Minibinder designs against a Gemmatimonadota outer membrane beta-barrel protein

The target is an outer membrane protein beta-barrel domain-containing protein from Gemmatimonadota.

Target sequence: MNGRRLRPGLVVALIASAGMPIAGRSAAQTSVEARSGLAVGNHTSTAAGLEWVPAFSYEVRIARRLHPHVTVSAGYVRTAFGCREGFCRGREPTVTGRHAAIGAELSGGWLWGRVGVLYGTTRVGTEGEAPRAGPGLEAGAGLRLRLGRARIGPGLSWRRMSADTPSSSDHAVALGFDLGVILEFD

Starting binder, the first reference: DLKDDRSEEEVLKDFEKMKKIFFKFLDELAKNSKNPEAAKIIIEFFKERFKIVKEIIKKIYKEQ

The predicted pose of the binder on its target:
């Protein structure tokens, strides 16, 4: 490993190549998930209490079912909370996170549960330093009913996100409540 | 096609059961909440969203 570097393009190509035979031969379903809802939370650079002022949050993911009960996904997640007036009608929330997400989901019957990793920025406040990109974790669970090629239902999520800036270290914790729709494709 | 093998009645029954379970959960969270205003906002948000979903289900079966 020292003195020889794996090229990022080669690593991506190997991962893509390993996935292609499965997509071409399996009964694996591809799906798109969109969720929208409200989140509440806190940022914890000090012993501050939870901020229970909801703000609009959403996510969009592409997913692939690997087994009847197991799905993996990748997508984009916007997490926001701490609105001062209404549902942040034209105003910025106190905390806004924007992350790429990769996750794994277990499902059965009406129930689903997922865990995942996040990478992106979490801005605290509307002024000050630009946030530095960093990691996060998520867990979620909910209910879902099948309606043909669609599944729809409510859920909740927990997220812990780095909220670092060049001069400070912080993180935010959010609890989200959302409604999701999944559309499955052949 | 969004319709499945179940009748409209069966789908709506399952939808109402799921809705009831979720709102029971939300009501328990609200009862233990330190911020009842946030809990009220979240509950009202879901009331409106589930109302829309129910109407979509009805429209799907009506257009057959």
């Amino acid at each position: 490993m020292n003195g020889r570097r794996l090229r990022p393009g080669l690593v991506v190509a190997l991962i893509a190549s390993a996935g292609m035979p499965i997509a071409g031969r399996s009964a694996a379903q591809t799906s798109v998930e969109a969720r929208s809802g409200l989140a509440v939370g806190n940022h914890t650079s000090t012993a501050a209490g939870l901020e229970w002022v909801p703000a609009f949050s959403y996510e969009v993911r592409i997913a692939r079912r690997l087994h009847p009960h197991v799905t993996v996904s990748a997508g984009y997640v916007r997490t926001a909370f701490g609105c001062r007036e209404g549902f942040c009608r034209g105003r910025e929330p106190t905390v806004t996170g924007r992350h790429a997400a990769i996750g794994a989901e277990l499902s059965g019957g009406w129930l689903w549960g997922r865990v995942g990793v996040l990478y992106g920025t979490t801005r605290v406040g509307t002024e000050g330093e630009a946030p530095r990109a960093g990691p996060g974790l998520e867990a979620g669970a909910g209910l879902r009913l099948r309606l043909g090629r669609a599944r729809i239902g409510p859920g909740l999520s927990w997220r812990r996100m780095s909220a670092d800036t060049p001069s400070s270290s912080d993180h935010a914790v959010a609890l989200g409540f959302d409604l999701g729709v999944i559309l499955e494709f052949d | 096609d969004l319709k499945d093998d179940r009748s409209e009645e069966e789908v709506l029954k399952d939808f109402e059961k799921m809705k009831k379970i979720f709102f029971k959960f939300l009501d328990e969270l609200a009862k233990n909440s330190k911020n009842p205003e946030a809990a009220k906002i979240i509950i009202e948000f879901f009331k409106e969203r589930f109302k829309i979903v129910k109407e979509i289900i009805k429209k799907i079966y009506k257009e057959q």

All structures and binding outcomes here are computed, and none is measured.

Design 1. The swaps are Asp14Asn and Phe22Met, in the binder's first helix. Asp14 lies against target Trp110 and Leu145, and Phe22 against target Pro154. With this pair, predicted binding comes out much weaker than for the reference. Asn14 keeps Trp110 but loses Leu145, Met22 still meets Pro154, and binder Met18 loses target Arg144. Aromatic rings stack well on proline, so removing the ring may be costly, though neither swap is tested alone.

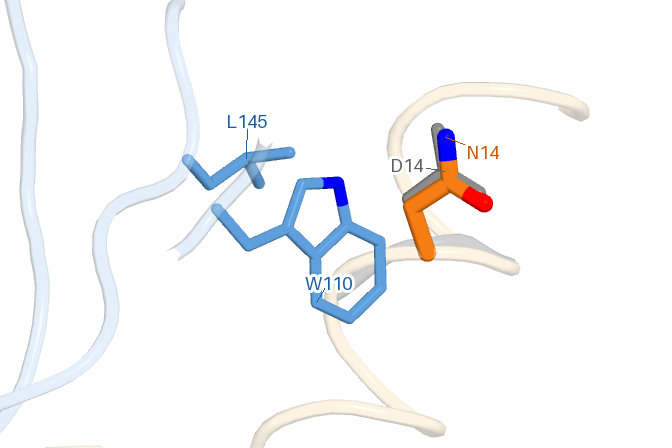
Asp14Asn beside target Trp110 and Leu145, with the old side chain in gray, the new one in orange and target residues in blue. In every panel, a dashed line is a polar contact in that particular model; the text follows the consensus of the predictions, so the two can differ.

Design 2. Phe45Leu and Phe50Tyr alter the second helix, where Phe45 covers target Gly37 and Leu38 and Phe50 meets target Pro154. When introduced into this binder, the swaps are predicted to impair binding severely, and both are dropped. Leu45 only grazes Leu38, while Tyr50 stays on Pro154. Glycine leaves an open patch on a strand, and leucine may be too small to fill it. The tyrosine hydroxyl could add its own cost.

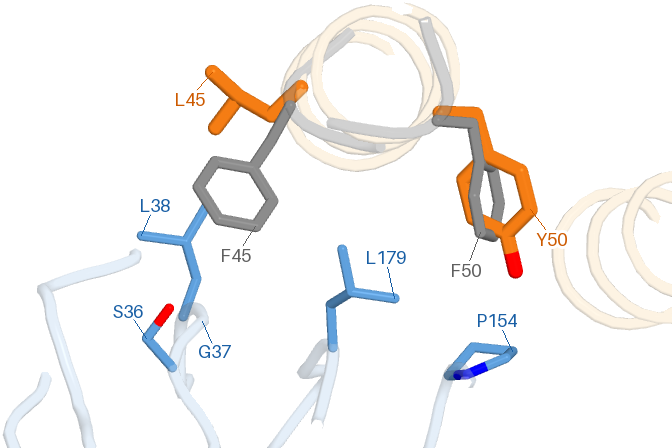
Phe45Leu and Phe50Tyr with target Ser36, Gly37, Leu38, Pro154 and Leu179.

Design 3. This design combines Lys17Glu, Lys20Asn and Phe45Trp. Lys17 rests on target Trp110, Lys20 has no lasting partner, and Phe45 sits over target Gly37 and Leu38. One would expect this variant to bind more tightly than the reference, and it becomes the new reference. Trp45 keeps the old contacts and extends to target Ser36 and Leu179. Glu17 still meets Trp110, Asn20 stays free, and binder Asp1 gains a backbone hydrogen bond with target Arg149. Wider coverage by the indole ring is the likeliest explanation, although the lysine swaps also change the charge and may contribute.

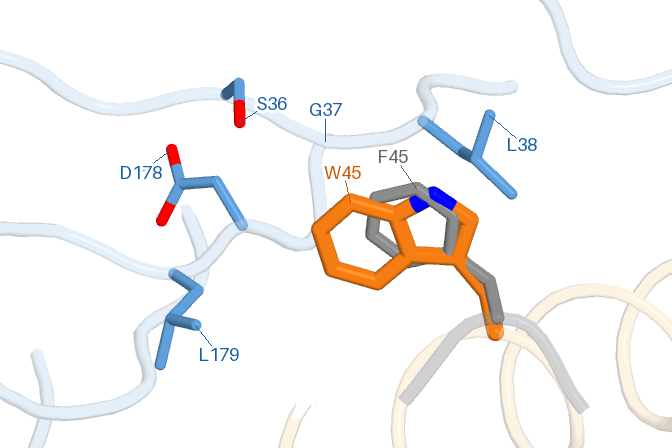
Phe45Trp with target Ser36, Gly37, Leu38, Asp178 and Leu179.

Design 4. Asp14His replaces the residue beside target Trp110 and Leu145, and Leu26Lys replaces one touching target Phe177. The model suggests that these swaps leave affinity lower than before, so the reference stands. His14 retains only Trp110, binder Phe15 picks up Leu145, and Lys26 remains against Phe177. A charge next to that nonpolar ring may be unfavorable, but its effect cannot be separated from that of the histidine.

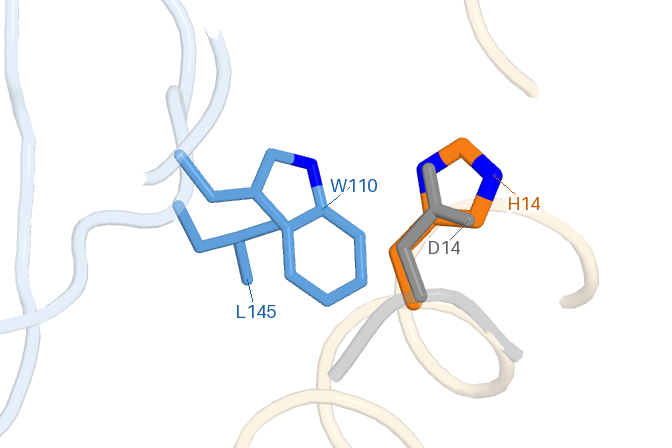
Asp14His beside target Trp110 and Leu145.

Design 5. The swaps are Arg6Leu and Ile42Glu. Arg6, in the binder's N-terminal loop, hydrogen-bonds to the backbone of target Arg146, close to that residue's own positive charge. Ile42, in the second helix, contacts target Leu38 and Phe177. With these swaps, computed binding comes out far weaker than for the reference, and neither is kept. The binder cannot be placed reliably, so there are no new contacts to read. Burying a carboxylate among nonpolar side chains is a plausible cause, as is losing the loop's hydrogen bond.

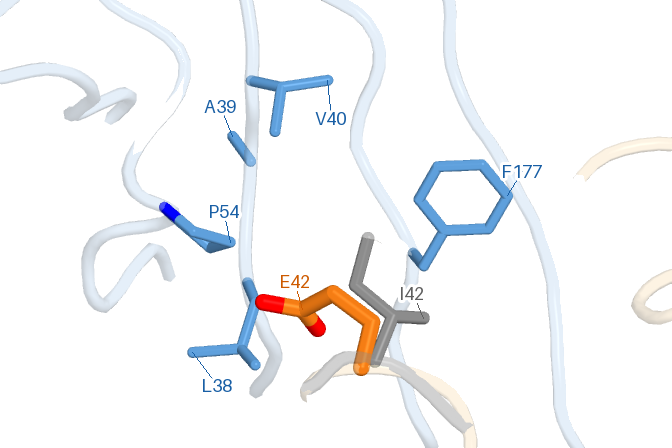
Ile42Glu, overlaid on the reference pose, with target Leu38, Val40, Pro54 and Phe177.

Design 6. Asp1Ser, Asp14Glu and Glu28Phe come together. Asp1 bonds backbone to backbone with target Arg149, Asp14 touches target Trp110 and Leu145, and Glu28 makes no consistent contact. In this binder, the swaps have essentially no predicted effect on binding, and the reference is unchanged. Glu14 keeps its neighbors and adds a hydrogen bond to Trp110, and binder Leu2 reaches target Ala150. Ser1, however, only brushes target Gly148 and Arg149, and Phe28 finds no partner. Small gains and losses may cancel.

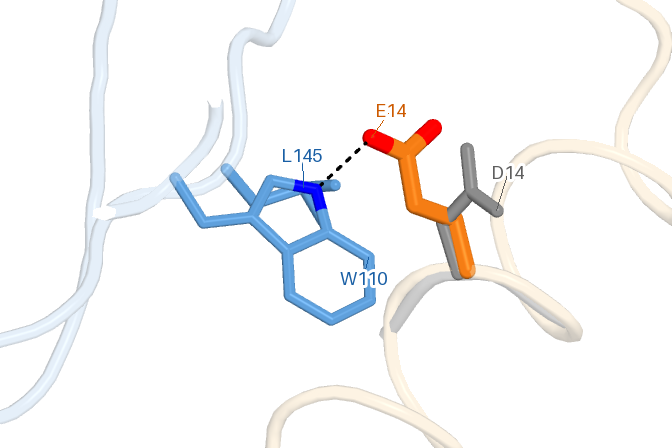
Asp14Glu beside target Trp110 and Leu145.

Design 7. Arg6Tyr removes the arginine bonded to the backbone of target Arg146, and Ile42Phe enlarges the side chain against target Leu38 and Phe177. One would expect this variant to bind much more weakly than the reference, and it is set aside. No dependable bound arrangement emerges. Phenylalanine is nonpolar, so position 42 may be limited by shape as well as polarity. However, design 5 also removes Arg6, and that loss could explain both results.

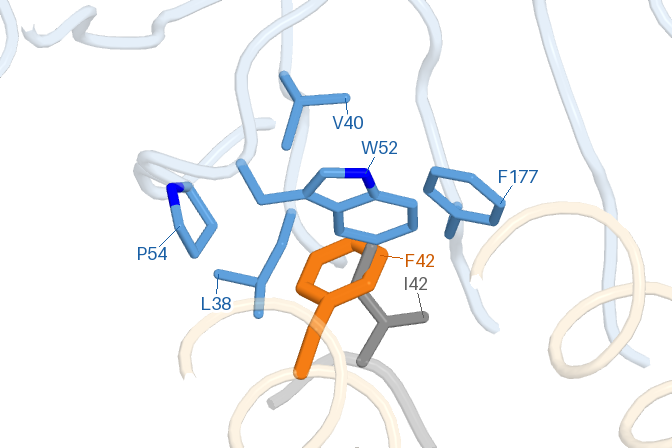
Ile42Phe among target Leu38, Val40, Trp52, Pro54 and Phe177.

Design 8. The swaps are Asp1Glu, Phe22Ile and Phe46Ile. Asp1 pairs with the backbone of target Arg149, both phenylalanines meet target Pro154, and Phe46 also reaches target Phe177 and Asp178. The model suggests that the swaps leave affinity far lower than before, so they are discarded. The position of the binder on the target becomes uncertain. Branched isoleucines probably cannot reproduce the flat ring surfaces around Pro154, which seems a likelier cause than the conservative terminal swap.

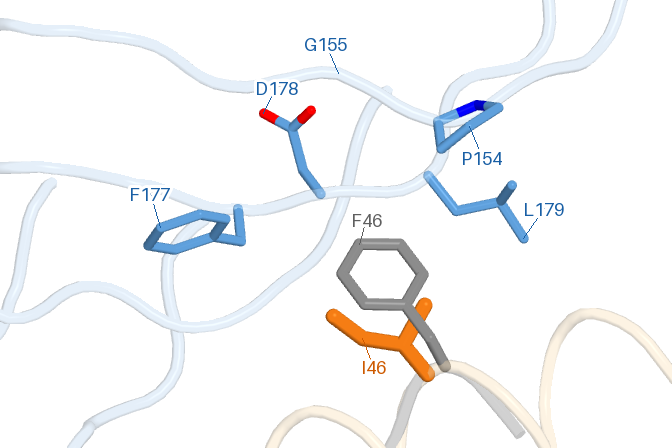
Phe46Ile, overlaid on the reference pose, with target Pro154, Gly155, Phe177, Asp178 and Leu179.

Design 9. Asp14Thr is paired with Ile57Lys. Asp14 adjoins target Trp110 and Leu145, while Ile57, late in the second helix, leans on target Leu147. With this pair, modelled binding comes out much weaker than for the reference, which stays in place. Both new residues keep the old partners. Binder Asp1 trades its bond with target Arg149 for salt bridges to target Arg146 and Arg151, and binder Ile21 loses target Leu143. A charge beside Leu147 may be costly, as may threonine's modest tendency to form helices.

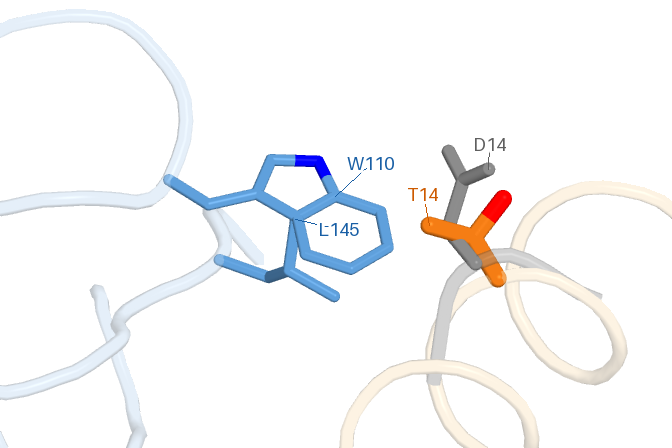
Asp14Thr beside target Trp110 and Leu145.

Design 10. Asp1Ser and Asp4Leu both fall in the N-terminal loop, where Asp1 has its backbone bond with target Arg149 and Asp4 forms a salt bridge with target Arg146. When introduced into this binder, they improve predicted binding, and this design becomes the reference. Leu4 settles against target Leu147, as does binder Val11. Ser1 and binder Leu2 both hydrogen-bond with Arg149, and binder Asp5 takes over the salt bridge. The loop appears to gain nonpolar contact without giving up its polar anchors. Asp1Ser also occurs in the neutral design 6, which points toward Leu4 without isolating it.

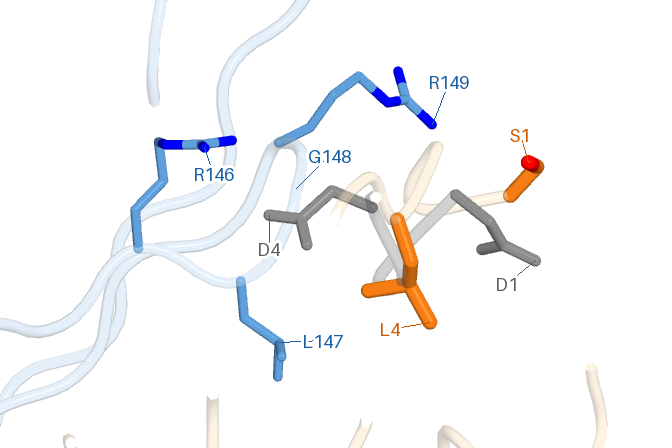
Asp1Ser and Asp4Leu along target Arg146, Leu147, Gly148 and Arg149.

Design 11. The swaps are Leu2Ile and Phe50Tyr. Leu2 shares a backbone hydrogen bond with target Arg149, and Phe50 rests on target Pro154. One would expect this variant to bind more weakly than the reference, and it is not carried forward. Ile2 contacts target Gly148 in place of that bond, binder Arg6 loses its bond to target Arg146, and Tyr50 hardly reaches Pro154. Branching near the backbone may unsettle the loop, though Tyr50, also present in design 2, may share the responsibility.

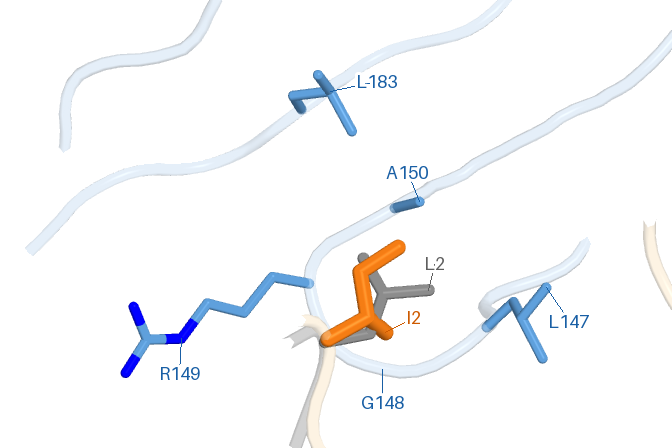
Leu2Ile near target Leu147, Gly148, Arg149, Ala150 and Leu183.

Design 12. This design combines Ser1Lys, Asp14Trp and Met18Val. Ser1 bonds with target Arg149, and Asp14 touches target Trp110 and Leu145. Met18 stretches from the first helix across target Trp110, Leu143, Arg144, Leu145, Gly153 and Pro154. The model suggests that the swaps leave affinity much lower than before, and the reference holds. Lys1 keeps its bond, Trp14 meets only Leu145, and Val18 misses Arg144 and Gly153. Binder Leu2 and Arg6 also lose their hydrogen bonds to the target. Valine may underfill the methionine's site, and the bulky tryptophan may disturb the loop.

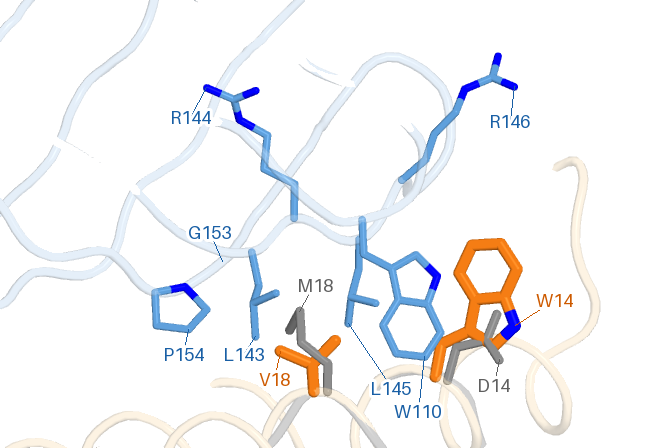
Met18Val and Asp14Trp with target Trp110, Leu143 through Arg146, Gly153 and Pro154.

Design 13. Asn35Ser comes with Lys54Glu. Asn35, in the loop between the helices, lies against target Trp52 and hydrogen-bonds to its backbone, while Lys54 has no regular partner. With these swaps, predicted binding comes out about equal to that of the reference, which is retained. Ser35 only skims Trp52, and Glu54 stays off the target. The asparagine's hydrogen bond seems to add little, perhaps because water can replace it.

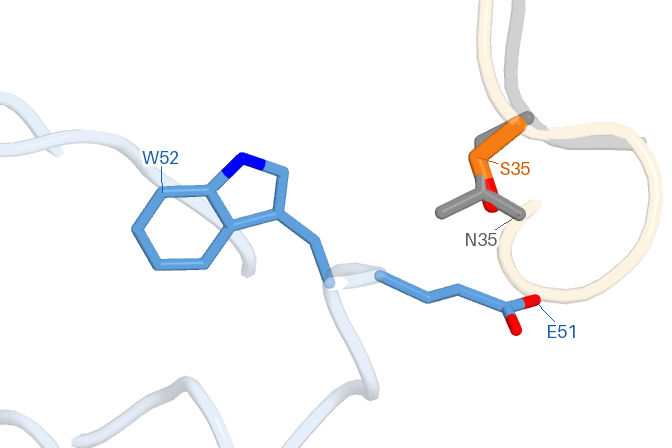
Asn35Ser beside target Glu51 and Trp52.

Design 14. The swaps are Ser1Ala, Leu4Arg and Met18Leu. Ser1 bonds with target Arg149, Leu4 covers target Leu147, and Met18 spans the target patch between Trp110 and Pro154. In this binder, the swaps are predicted to impair binding, and they are dropped. Ala1 and Arg4 make no lasting contact, binder Leu2 loses its bond with Arg149, and binder Tyr61 leaves Leu147. Leu18 keeps all of the methionine's partners except Gly153. Release of the loop looks like the main cost, possibly because arginine suits neither nonpolar Leu147 nor the target arginines nearby.

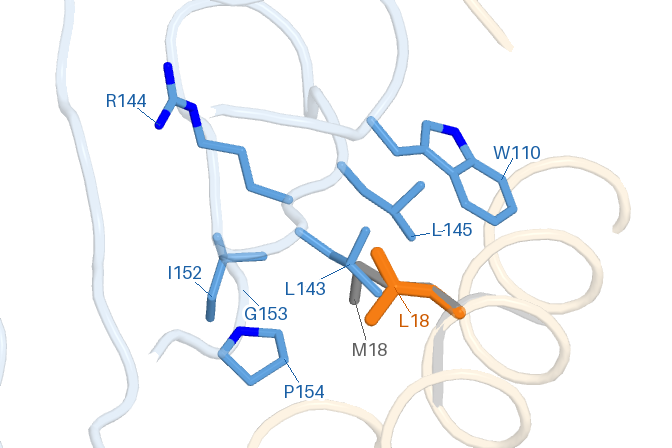
Met18Leu with target Trp110, Leu143 through Leu145, and Ile152 through Pro154.

Design 15. Phe25Trp and Leu26Ile change neighbors in the first helix that touch target Leu156 and Phe177, respectively. One would expect this variant to bind about as tightly as the reference, which it does not replace. Trp25 keeps Leu156 and spreads to target Leu111, Gly142 and Leu143, whereas Ile26 withdraws from Phe177. The gain may offset the loss, or neither may matter much.

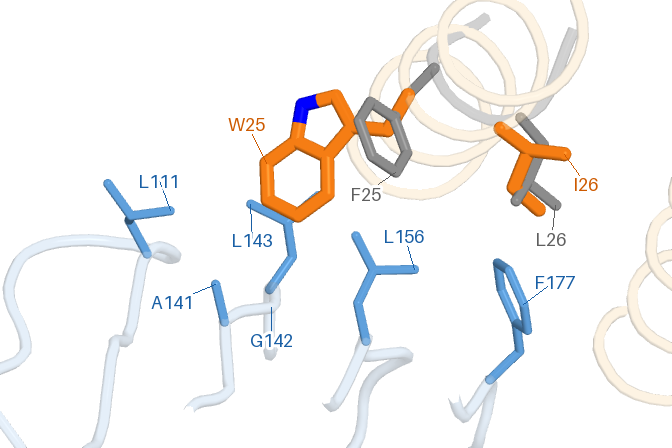
Phe25Trp and Leu26Ile with target Leu111, Gly142, Leu143, Leu156 and Phe177.

Design 16. Asp14Arg reverses the charge beside target Trp110 and Leu145, and Phe50Met replaces a ring on target Pro154. The model suggests that the pair leaves affinity roughly where it was, so the reference stays. Arg14 touches only Leu145, which binder Phe15 now also reaches, and Met50 maintains the Pro154 contact. Position 14 apparently does not require a negative charge, and a flexible nonpolar side chain seems adequate at position 50.

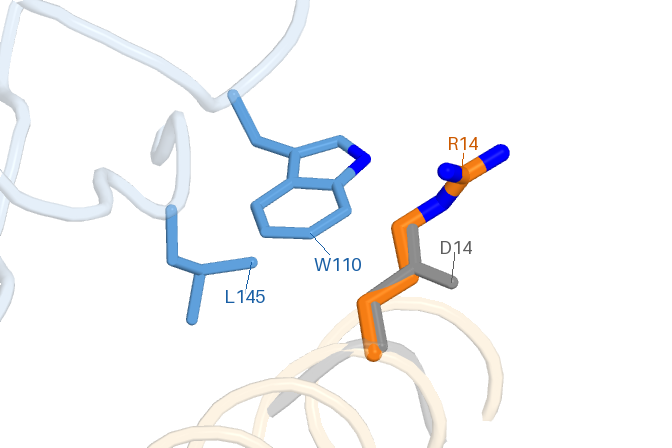
Asp14Arg beside target Trp110 and Leu145.

Design 17. The swaps are Glu28Phe, Asn35Ser and Ile41Val. Glu28 has no stable contact, Asn35 bonds to target Trp52, and Ile41, in the second helix, meets target Pro54 and Phe87. With these swaps, computed binding comes out about level with the reference, and they are not adopted. Phe28 remains unengaged, Ser35 touches Trp52 without the hydrogen bond, and Val41 keeps only Pro54. This end of the interface appears to tolerate smaller side chains.

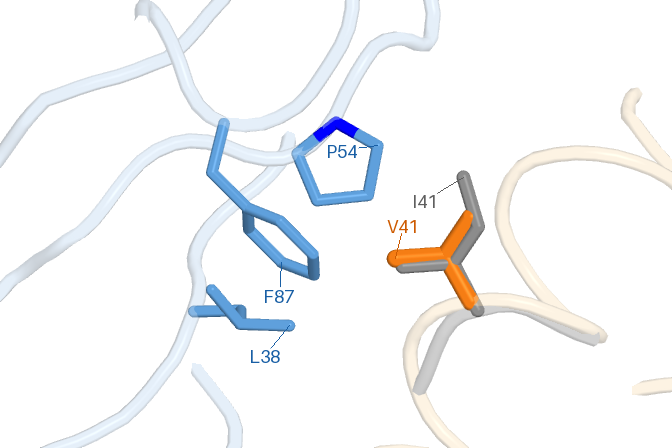
Ile41Val with target Leu38, Pro54 and Phe87.

The best design overall is design 10, which carries Lys17Glu, Lys20Asn and Phe45Trp from design 3 along with Asp1Ser and Asp4Leu. Its predicted binding is far stronger than that of the starting binder, and its interface is modelled with confidence.

Final sequence: SLKLDRSEEEVLKDFEEMKNIFFKFLDELAKNSKNPEAAKIIIEWFKERFKIVKEIIKKIYKEQ

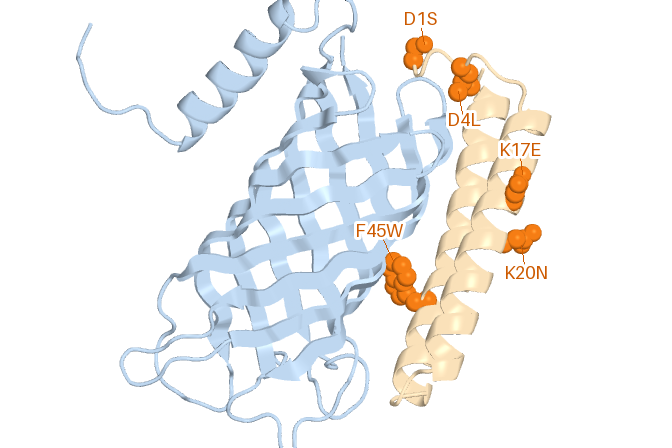
The final complex, with the target in pale blue, the binder in pale orange and side chains that differ from the start as orange spheres.

Against this target, the predictions favor a broad nonpolar face laid across the strands, although every inference about a single position rests on swaps made in groups. Binder position 45 does best with a large aromatic ring over target Gly37 and Leu38. The favored designs keep a long methionine at 18, phenylalanines at 22 and 46 around target Pro154, and isoleucine at 42 against target Leu38 and Phe177. Position 50 accepts phenylalanine or methionine. The predictions also favor an N-terminal loop held along target Arg146 through Arg149, with leucine at 4 on target Leu147, a salt bridge from Asp5, and hydrogen bonds from Ser1, Leu2 and Arg6.

Binder positions 28, 35, 41 and 54 appear more forgiving, and 25 accommodates tryptophan. Position 14 tolerates glutamate or arginine, while its other replacements occur only in designs predicted to bind more weakly, with no single lost contact explaining them all. The predictions argue against charged side chains at the nonpolar contacts made by positions 4, 26, 42 and 57, against smaller side chains at 18, 22, 45 and 46, against tyrosine at 50, and against swaps that loosen the N-terminal loop.